# Reshaping a nanobody against Gp90

A glutamate on the target, Gp90, stands out at this site, taking hydrogen bonds from both CDR1 and CDR2 of the starting nanobody. Nothing here is measured: all structures and outcomes are computed predictions.

Target sequence: MRKIERQMNTAISNGVDFKSSNTEVISYTNSSDVFLHGNLIARIGETWIELFDGGWQTNTTKSRLNAILAEHGCGNECVFQKNFQWFVNINNGKNEMSTVPFFSGMRLN

Starting nanobody: QVQLVETGGGLVQPGGSLRLSCTASGFNISNKTMNWVRQAPGKGLEWLSLITGSGGDTSYADSVKGRFTISRDNAKNTLYLQMNSLQPDDTAVYFCARSSRIIGPGNVVFLKHWGQGTQVTVSS

Folding the sequences together gives this model.
Amino acid sequence: MRKIERQMNTAISNGVDFKSSNTEVISYTNSSDVFLHGNLIARIGETWIELFDGGWQTNTTKSRLNAILAEHGCGNECVFQKNFQWFVNINNGKNEMSTVPFFSGMRLN
Amino acid sequence: QVQLVETGGGLVQPGGSLRLSCTASGFNISNKTMNWVRQAPGKGLEWLSLITGSGGDTSYADSVKGRFTISRDNAKNTLYLQMNSLQPDDTAVYFCARSSRIIGPGNVVFLKHWGQGTQVTVSS
């Protein structure tokens, strides 16, 4: 996990704001929003995570989303690329993993 | 550097009471679901209780319902377990843990960031 991603995750976990280089966290009472280059890439609540590509499916965006999922997700949830498409490996709530196509605005709950 | 530290364990006689504390650092418990779990000697993990961050809803395992009370103090970033009417089969190491995004009452596989535990011994 990159240093900026650890700092991002710490801010989410403590419910505080953070901004460094291209990454920003804005925290609210019950959730946090994460921005990369000023574009929303994630929202994190107590029992849900929403994922966005920020308009660009870059390696940096994928890295940030995977850092968020590793800290705030469940099990081995991740975003990965196969055949030039993004997919998400998600926990189905029965501790079984499912692979689904990524789409911006998708909600894990 | 997320850390949970349990305190308040010890030796108590049957029928007695103890209050366990769990202090968090590296994250804020105020909007997290927090849990208590125990492990009796030679046994697996037994989920005991949770309290949600938003709304403060609680849930209890049948084995402790009516005897144990989970609570928290957000200003101190501390979770509590009040244990009353203790019996010898309550003897265990008690852990606190944070839930993942999936709140599964009774299911320890969804818990993250475990404490190191505090020993409770109920013995005459």
């Amino acid at each position: 996990m990159r240093k900026i991603e650890r700092q991002m995750n710490t801010a989410i976990s403590n419910g505080v704001d953070f901004k460094s280089s291209n990454t920003e966290v804005i925290s609210y009472t019950n959730s946090s929003d994460v921005f990369l280059h000023g574009n929303l890439i994630a929202r994190i609540g107590e029992t849900w995570i929403e994922l966005f590509d920020g308009g660009w499916q870059t390696n940096t965006t994928k890295s940030r989303l995977n850092a968020i999922l590793a800290e705030h997700g469940c099990g081995n949830e991740c975003v990965f690329q196969k055949n030039f498409q993004w997919f998400v490996n998600i926990n189905n709530g029965k501790n079984e993993m499912s692979t689904v196509p990524f789409f911006s605005g998708m909600r894990l709950n | 550097q997320v850390q949970l530290v349990e305190t308040g364990g010890g030796l108590v006689q049957p029928g007695g009471s103890l209050r366990l504390s769990c202090t968090a650092s590296g994250f804020n418990i105020s909007n997290k679901t927090m849990n208590w779990v125990r492990q009796a000697p030679g046994k697996g993990l037994e989920w005991l209780s949770l309290i949600t961050g938003s709304g403060g809803d609680t849930s209890y395992a049948d084995s402790v319902k009516g005897r144990f009370t989970i609570s928290r103090d957000n200003a101190k970033n501390t979770l509590y377990l009040q244990m009353n009417s203790l019996q010898p089969d309550d003897t265990a190491v008690y852990f606190c843990a944070r839930s993942s995004r999936i709140i599964g009452p009774g299911n320890v596989v969804f818990l993250k960031h475990w404490g190191q535990g505090t020993q409770v011994t109920v013995s005459s």

Numbering runs sequentially along each chain, not by an antibody scheme. That glutamate is Glu46. CDR1 also meets target Ser13 and Asn14, while CDR3 covers the surface around target Cys74. Each variant makes two swaps in the working design, the best nanobody so far.

## G53H and I102V

Do G53H and I102V weaken the interaction? Yes, the predicted interaction weakens. Binder Gly53 bonds through its backbone to target Glu46, and Ile102 rests against target Cys74, Asn91 and Gly93. Histidine may crowd the glutamate and valine may pack less fully, but the variant has no reliable pose.

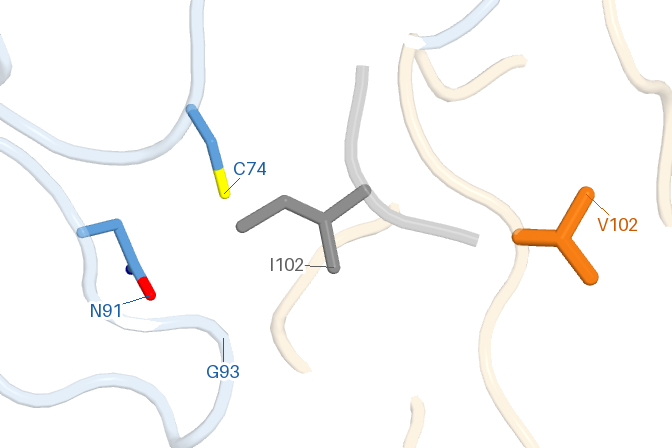
I102V overlaid on the earlier pose, with the old side chain gray, the new one orange, and target Cys74, Asn91 and Gly93 blue. In every panel, a dashed line is a polar contact in that particular model; the text follows the consensus of the predictions, so the two can differ.

## S54A and V109G

Which binds more strongly, the working design or its S54A, V109G variant? The variant is predicted to, and both swaps carry forward. Binder Ala54 loses serine's side-chain hydrogen bonds to target Asn30 and Glu46 but keeps the backbone bond to Glu46. Gly109 gives up valine's contact with target Asn95. These losses do not explain the gain.

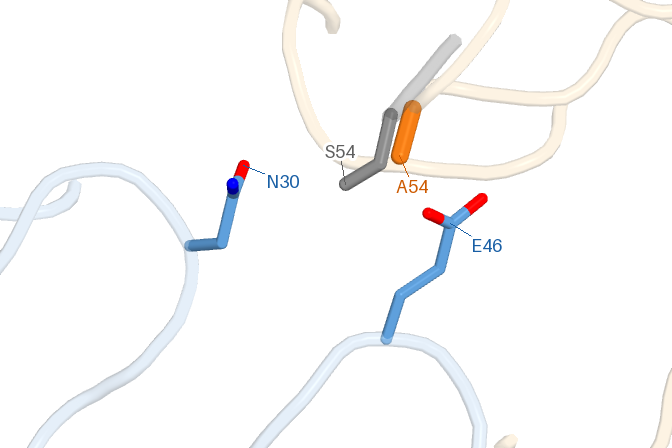
S54A beside target Asn30 and Glu46.

## K32Y and N107S

Would K32Y and N107S leave this nanobody worse at binding the target, or better? Much worse, by prediction, with no dependable pose. Binder Lys32 hydrogen-bonds to the backbone of target Ser13, whereas binder Asn107 has no lasting contact. That bond may matter in this design.

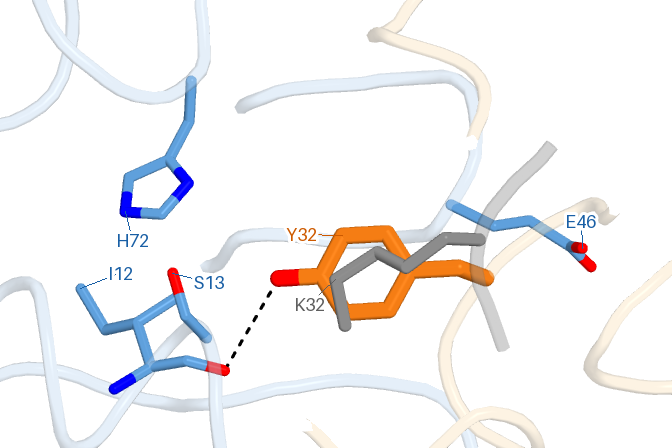
K32Y near target Ile12, Ser13, Glu46 and His72.

## K32Y and R101Y

Does pairing K32Y with R101Y weaken binding? Yes, predicted binding falls sharply. Binder Arg101 forms a salt bridge with target Glu77 and lies against Thr47, Ile49, Gly73 and Leu108. Removing both positive side chains may cost this design its polar anchors, though the variant's placement is uncertain.

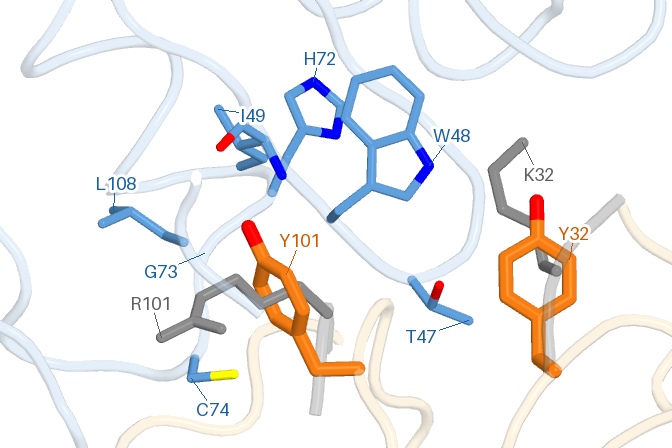
R101Y and K32Y with target Thr47, Trp48, Ile49, His72 and Leu108.

## F27S and I102Q

How do F27S and I102Q rank against the working design? Far below it in predicted binding. Binder Phe27 leans on target Ser13, and Ile102 on the target's Cys74 patch. Both hydrophobic contacts may suffer, but no trustworthy pose emerges.

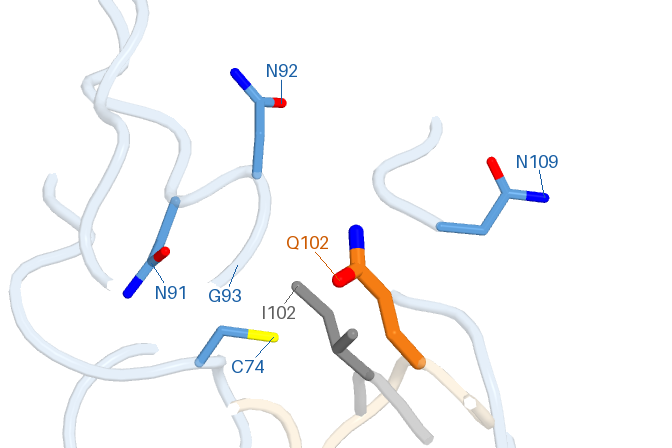
I102Q near target Cys74, Asn91 and Gly93.

## G53S and G106N

Would G53S and G106N help or hurt? They hurt predicted binding and leave the pose unsettled. Of these binder glycines, only Gly53 steadily touches the target, at Glu46. Either might allow a backbone turn that other residues resist.

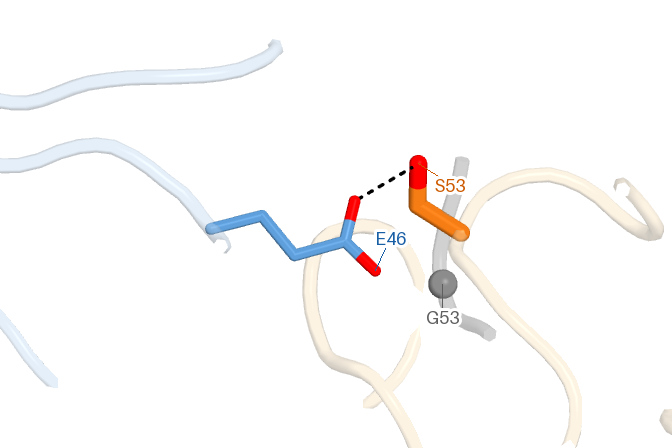
G53S beside target Glu46.

## G53K and I103V

Do G53K and I103V loosen the interaction? Yes, greatly, in the prediction. Lysine could complement target Glu46, yet its bulk may disturb the binder's backbone bond there. Valine also shortens the side chain touching target Thr47. The new contacts are uncertain.

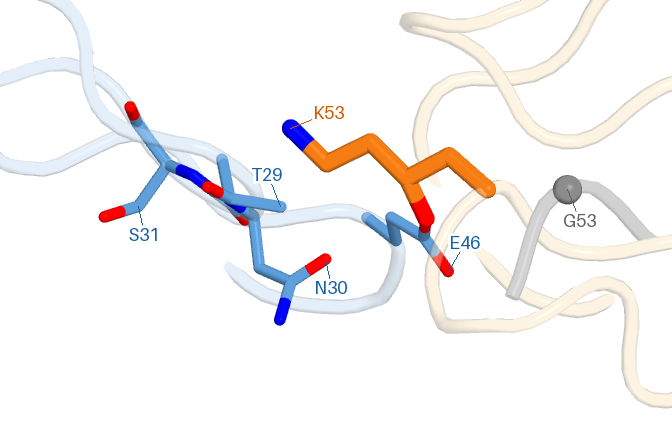
G53K near target Thr29, Asn30, Ser31 and Glu46.

## T52S and P105I

Which binds better, the working design or the T52S, P105I variant? The working design is expected to. Binder Thr52 only grazes target Glu46, and Pro105 makes no consistent contact. Changed loop shape is a possible cause, with no firm pose to support it.

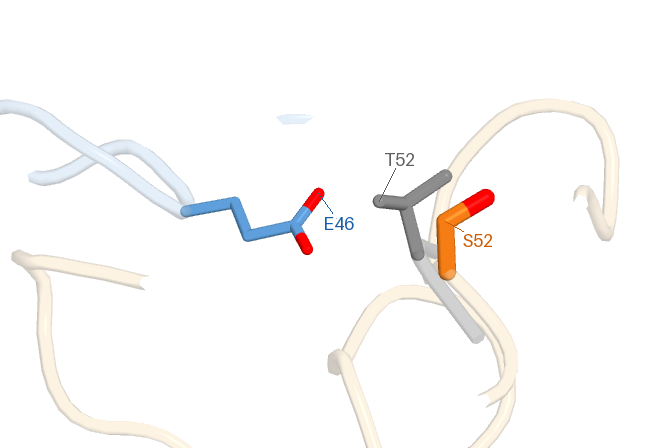
T52S beside target Glu46.

## T52N and A54R

Would T52N and A54R give a stronger binder or a weaker one? A much weaker one, as modelled, with no clear placement. Binder Ala54 offers its backbone to target Glu46. Arginine here, or asparagine nearby, may distort that close approach.

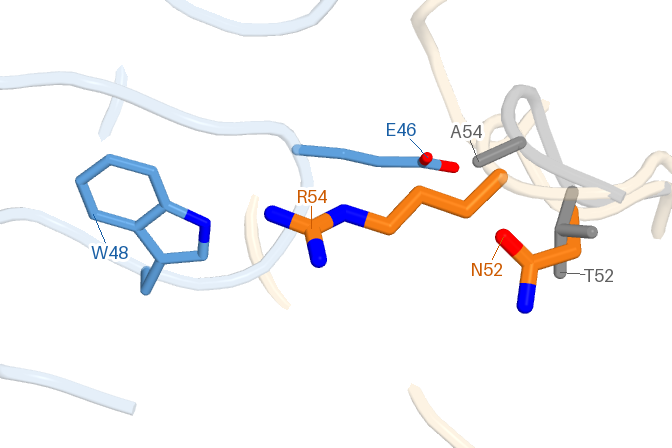
A54R and T52N overlaid on the earlier pose, near target Glu46 and Trp48.

## R101Y and I102K

Do R101Y and I102K weaken the interaction? No, the predicted interaction tightens greatly, and both join the working design. Binder Tyr101 trades arginine's salt bridge for a hydrogen bond to target Glu77, and its packing spreads to Trp48, Cys74, Glu77 and Asn109. Binder Lys102 leaves target Asn91 and Gly93, keeps Cys74, and bonds to the backbone of Asn109. Binder Lys32 loses its bond to target Ser13.

Both new side chains pair a greasy body with a polar tip, which plausibly suits this mixed surface. Since R101Y fares badly alongside K32Y, its partner swap seems to matter.

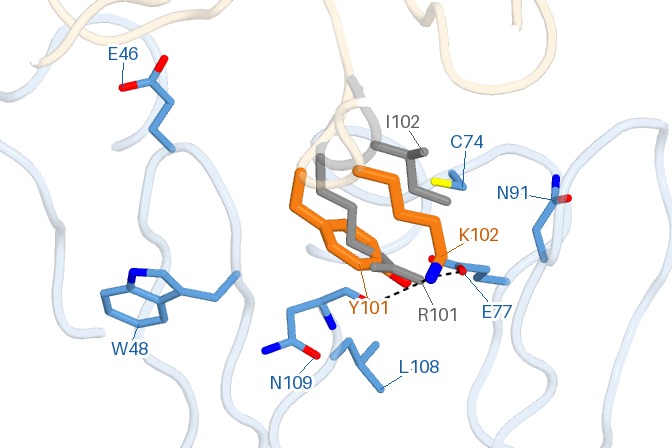
R101Y and I102K among target Trp48, Cys74, Glu77 and Asn109.

## S100F and K102I

Where do S100F and K102I rank against the working design? Far lower in predicted binding, without a credible pose. Isoleucine cannot make lysine's side-chain bond to target Asn109, and phenylalanine may not fit where binder Ser100 meets target Cys74.

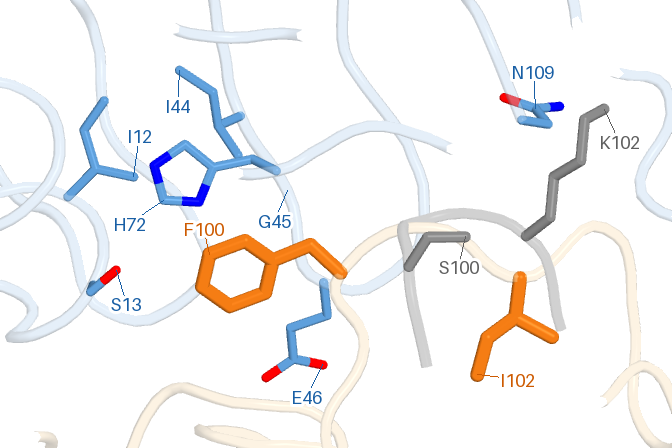
S100F and K102I with target Ser13, Glu46, His72 and Asn109.

## N31H and G53K

Would N31H and G53K improve or impair binding? They severely impair modelled binding. Binder His31 loses asparagine's bond to target Thr29 and merely brushes Gly15. Binder Lys53 bonds to target Asn30 and lies against Glu46, but the backbone bonds from positions 53 and 54 to that glutamate disappear, as does binder Asn28's bond to target Ser13. The new contacts apparently cannot compensate.

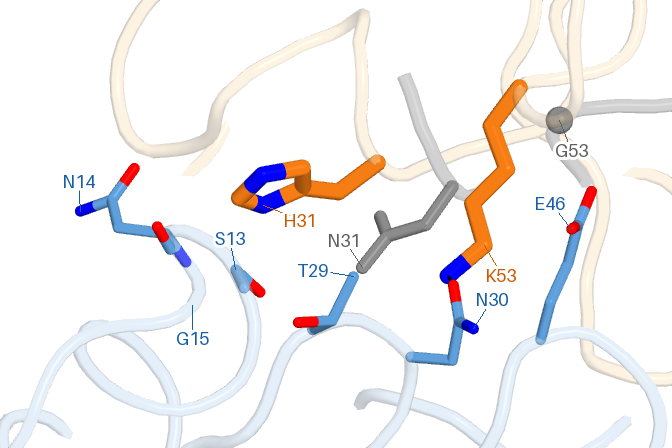
N31H and G53K near target Gly15, Thr29, Asn30 and Glu46.

## A54S and K102Y

Do A54S and K102Y weaken binding? Yes, by a large predicted margin. Binder Ser54 regains a bond to target Glu46, and CDR1 regains bonds to target Ser13 and Asn14. However, binder Tyr102 abandons target Cys74 and Asn109 for Gly93, and binder Arg98 loses its salt bridge to target Glu71. The losses seem to dominate.

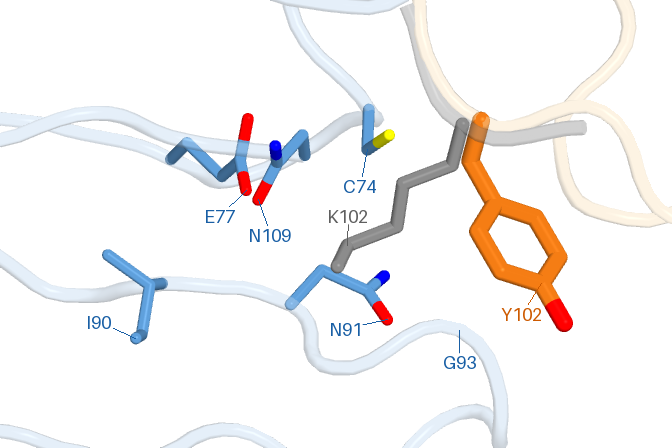
K102Y near target Cys74, Gly93 and Asn109.

## A54V and S100R

Which holds the target better, the A54V, S100R variant or the working design? The working design, by far, in the prediction. Small binder residues sit against target Glu46 and Cys74, so larger ones may crowd them. The variant cannot be placed reliably.

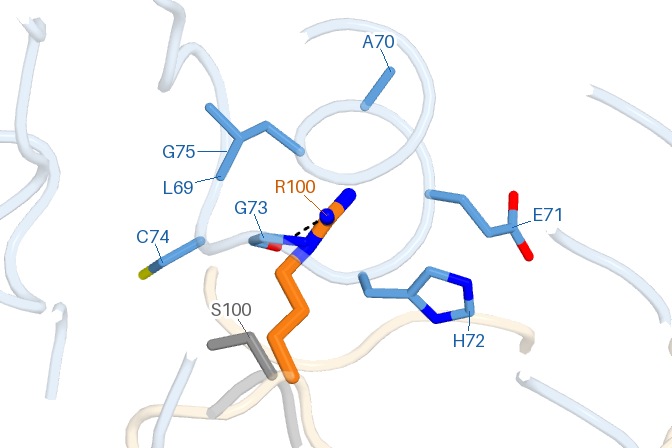
S100R beside target Glu71, His72, Gly73 and Cys74.

## G53D and S100D

Would G53D and S100D tighten or loosen the nanobody's hold on the target? They loosen it greatly, as computed. Aspartates replace the binder's neutral contacts with target Glu46 and Cys74, on a site that also holds Glu71 and Glu77. Charge repulsion is plausible, though the pose is unresolved.

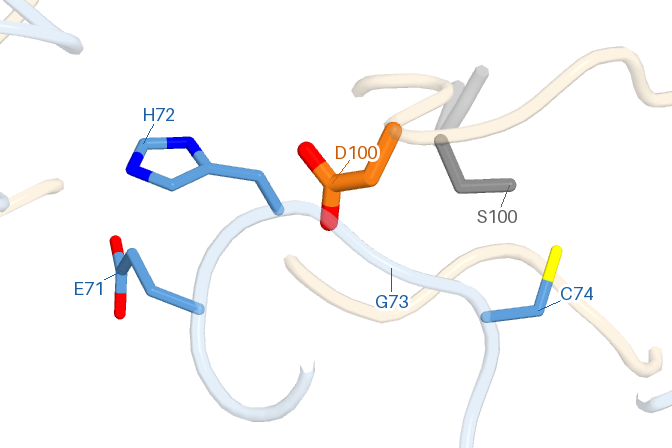
S100D overlaid on the earlier pose, near target Glu71, His72, Gly73 and Cys74.

## K102E and F110L

Do K102E and F110L weaken the interaction? Yes, predicted binding drops steeply, and no convincing pose remains. Glutamate cannot donate lysine's hydrogen bond to target Asn109, while leucine removes the binder ring covering target Asn92 and Gly93. Either could be responsible.

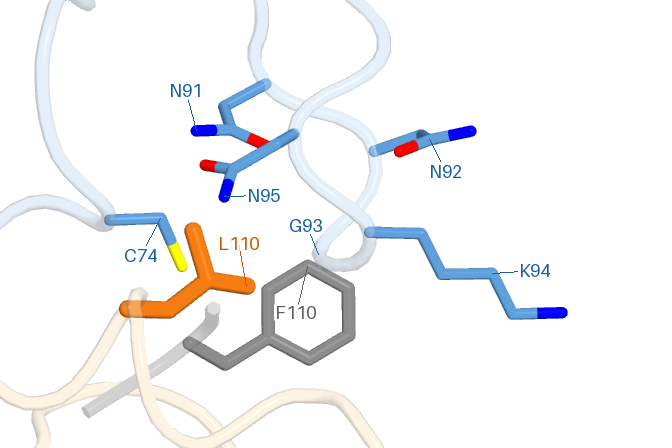
F110L near target Cys74, Asn92 and Gly93.

## K32Y and G104V

How does a K32Y, G104V variant rank against the working design? It appears stronger in the prediction, and both swaps stay. Binder Tyr32 settles against target Ser13, which lysine now only skims, and Val104 reaches target Gly93, where glycine has no lasting contact. This packing may outweigh the loss of binder Asn31's bond to target Thr29 and Ile103's contact with target Thr47. Unlike earlier, K32Y has no lysine hydrogen bond to break.

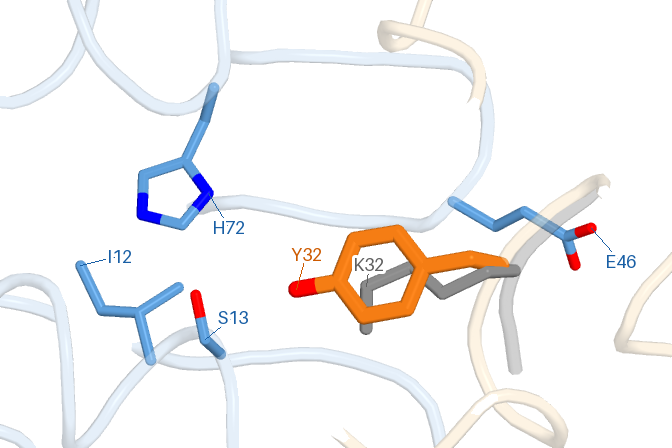
K32Y beside target Ile12, Ser13, Glu46 and His72.

## I29F and G55E

Would I29F and G55E help or hurt? They help predicted binding, and both are kept. Neither binder position steadily touches the target before or after. Binder Lys102 gains packing against target Asn109, so the effect may be indirect.

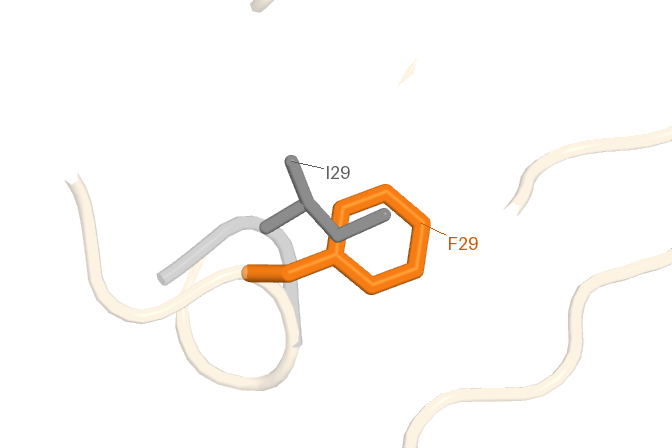
I29F, with no target residue close enough to draw.

## Y32K and K102I

Do Y32K and K102I weaken binding? Yes, the predicted loss is large. Either residue at binder position 32 only brushes the target here. Binder Ile102 touches target Cys74 and Asn91 but loses Asn92 and the bond to Asn109, making it the likelier cause. Binder Tyr101 and Val104 also lose contact with target Cys74 and Lys94, respectively.

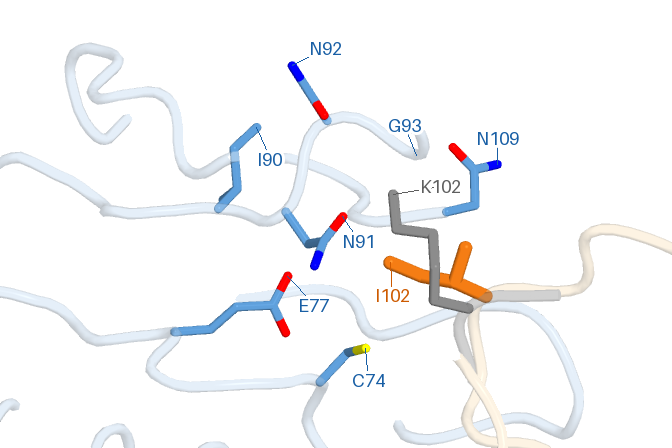
K102I near target Cys74, Asn91, Asn92 and Asn109.

## What Gp90 wants from a binder

The best design carries I29F, K32Y, S54A, G55E, R101Y, I102K, G104V and V109G. It has a confidently modelled interface and is predicted to bind far better than the start.

Final sequence: QVQLVETGGGLVQPGGSLRLSCTASGFNFSNYTMNWVRQAPGKGLEWLSLITGAEGDTSYADSVKGRFTISRDNAKNTLYLQMNSLQPDDTAVYFCARSSYKIVPGNVGFLKHWGQGTQVTVSS

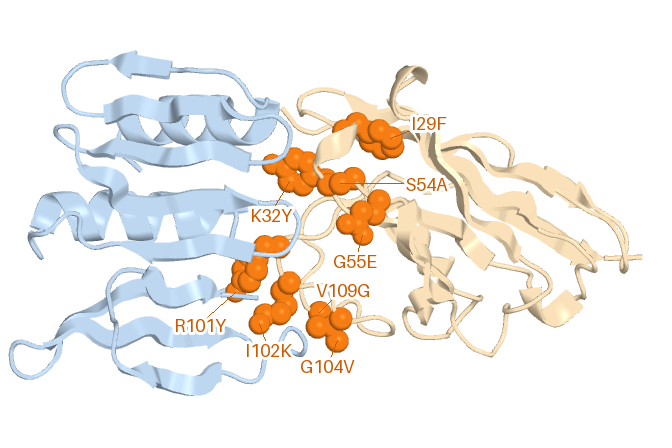
The final complex, with the target pale blue, the binder pale orange and the changed side chains as orange spheres.

The predictions favor holding target Glu46 with binder Thr33 and the backbones of small residues, Gly53 and Ala54, while Phe27 and Asn28 meet target Ser13 and Asn14. In CDR3 they favor side chains that both pack and hydrogen-bond: Tyr101 reaching target Glu77, together with Lys102 reaching target Asn109. The binder's hydrophobic Ile103, Val104 and Phe110 cover target Thr47, Cys74, Gly93 and Lys94, and its Lys112 bonds to the target backbone.

They disfavor variants that replace binder Gly53 or Lys102, enlarge Ala54, or put bulk or charge at Ser100. Because the swaps come in pairs, these preferences for individual positions remain inferences.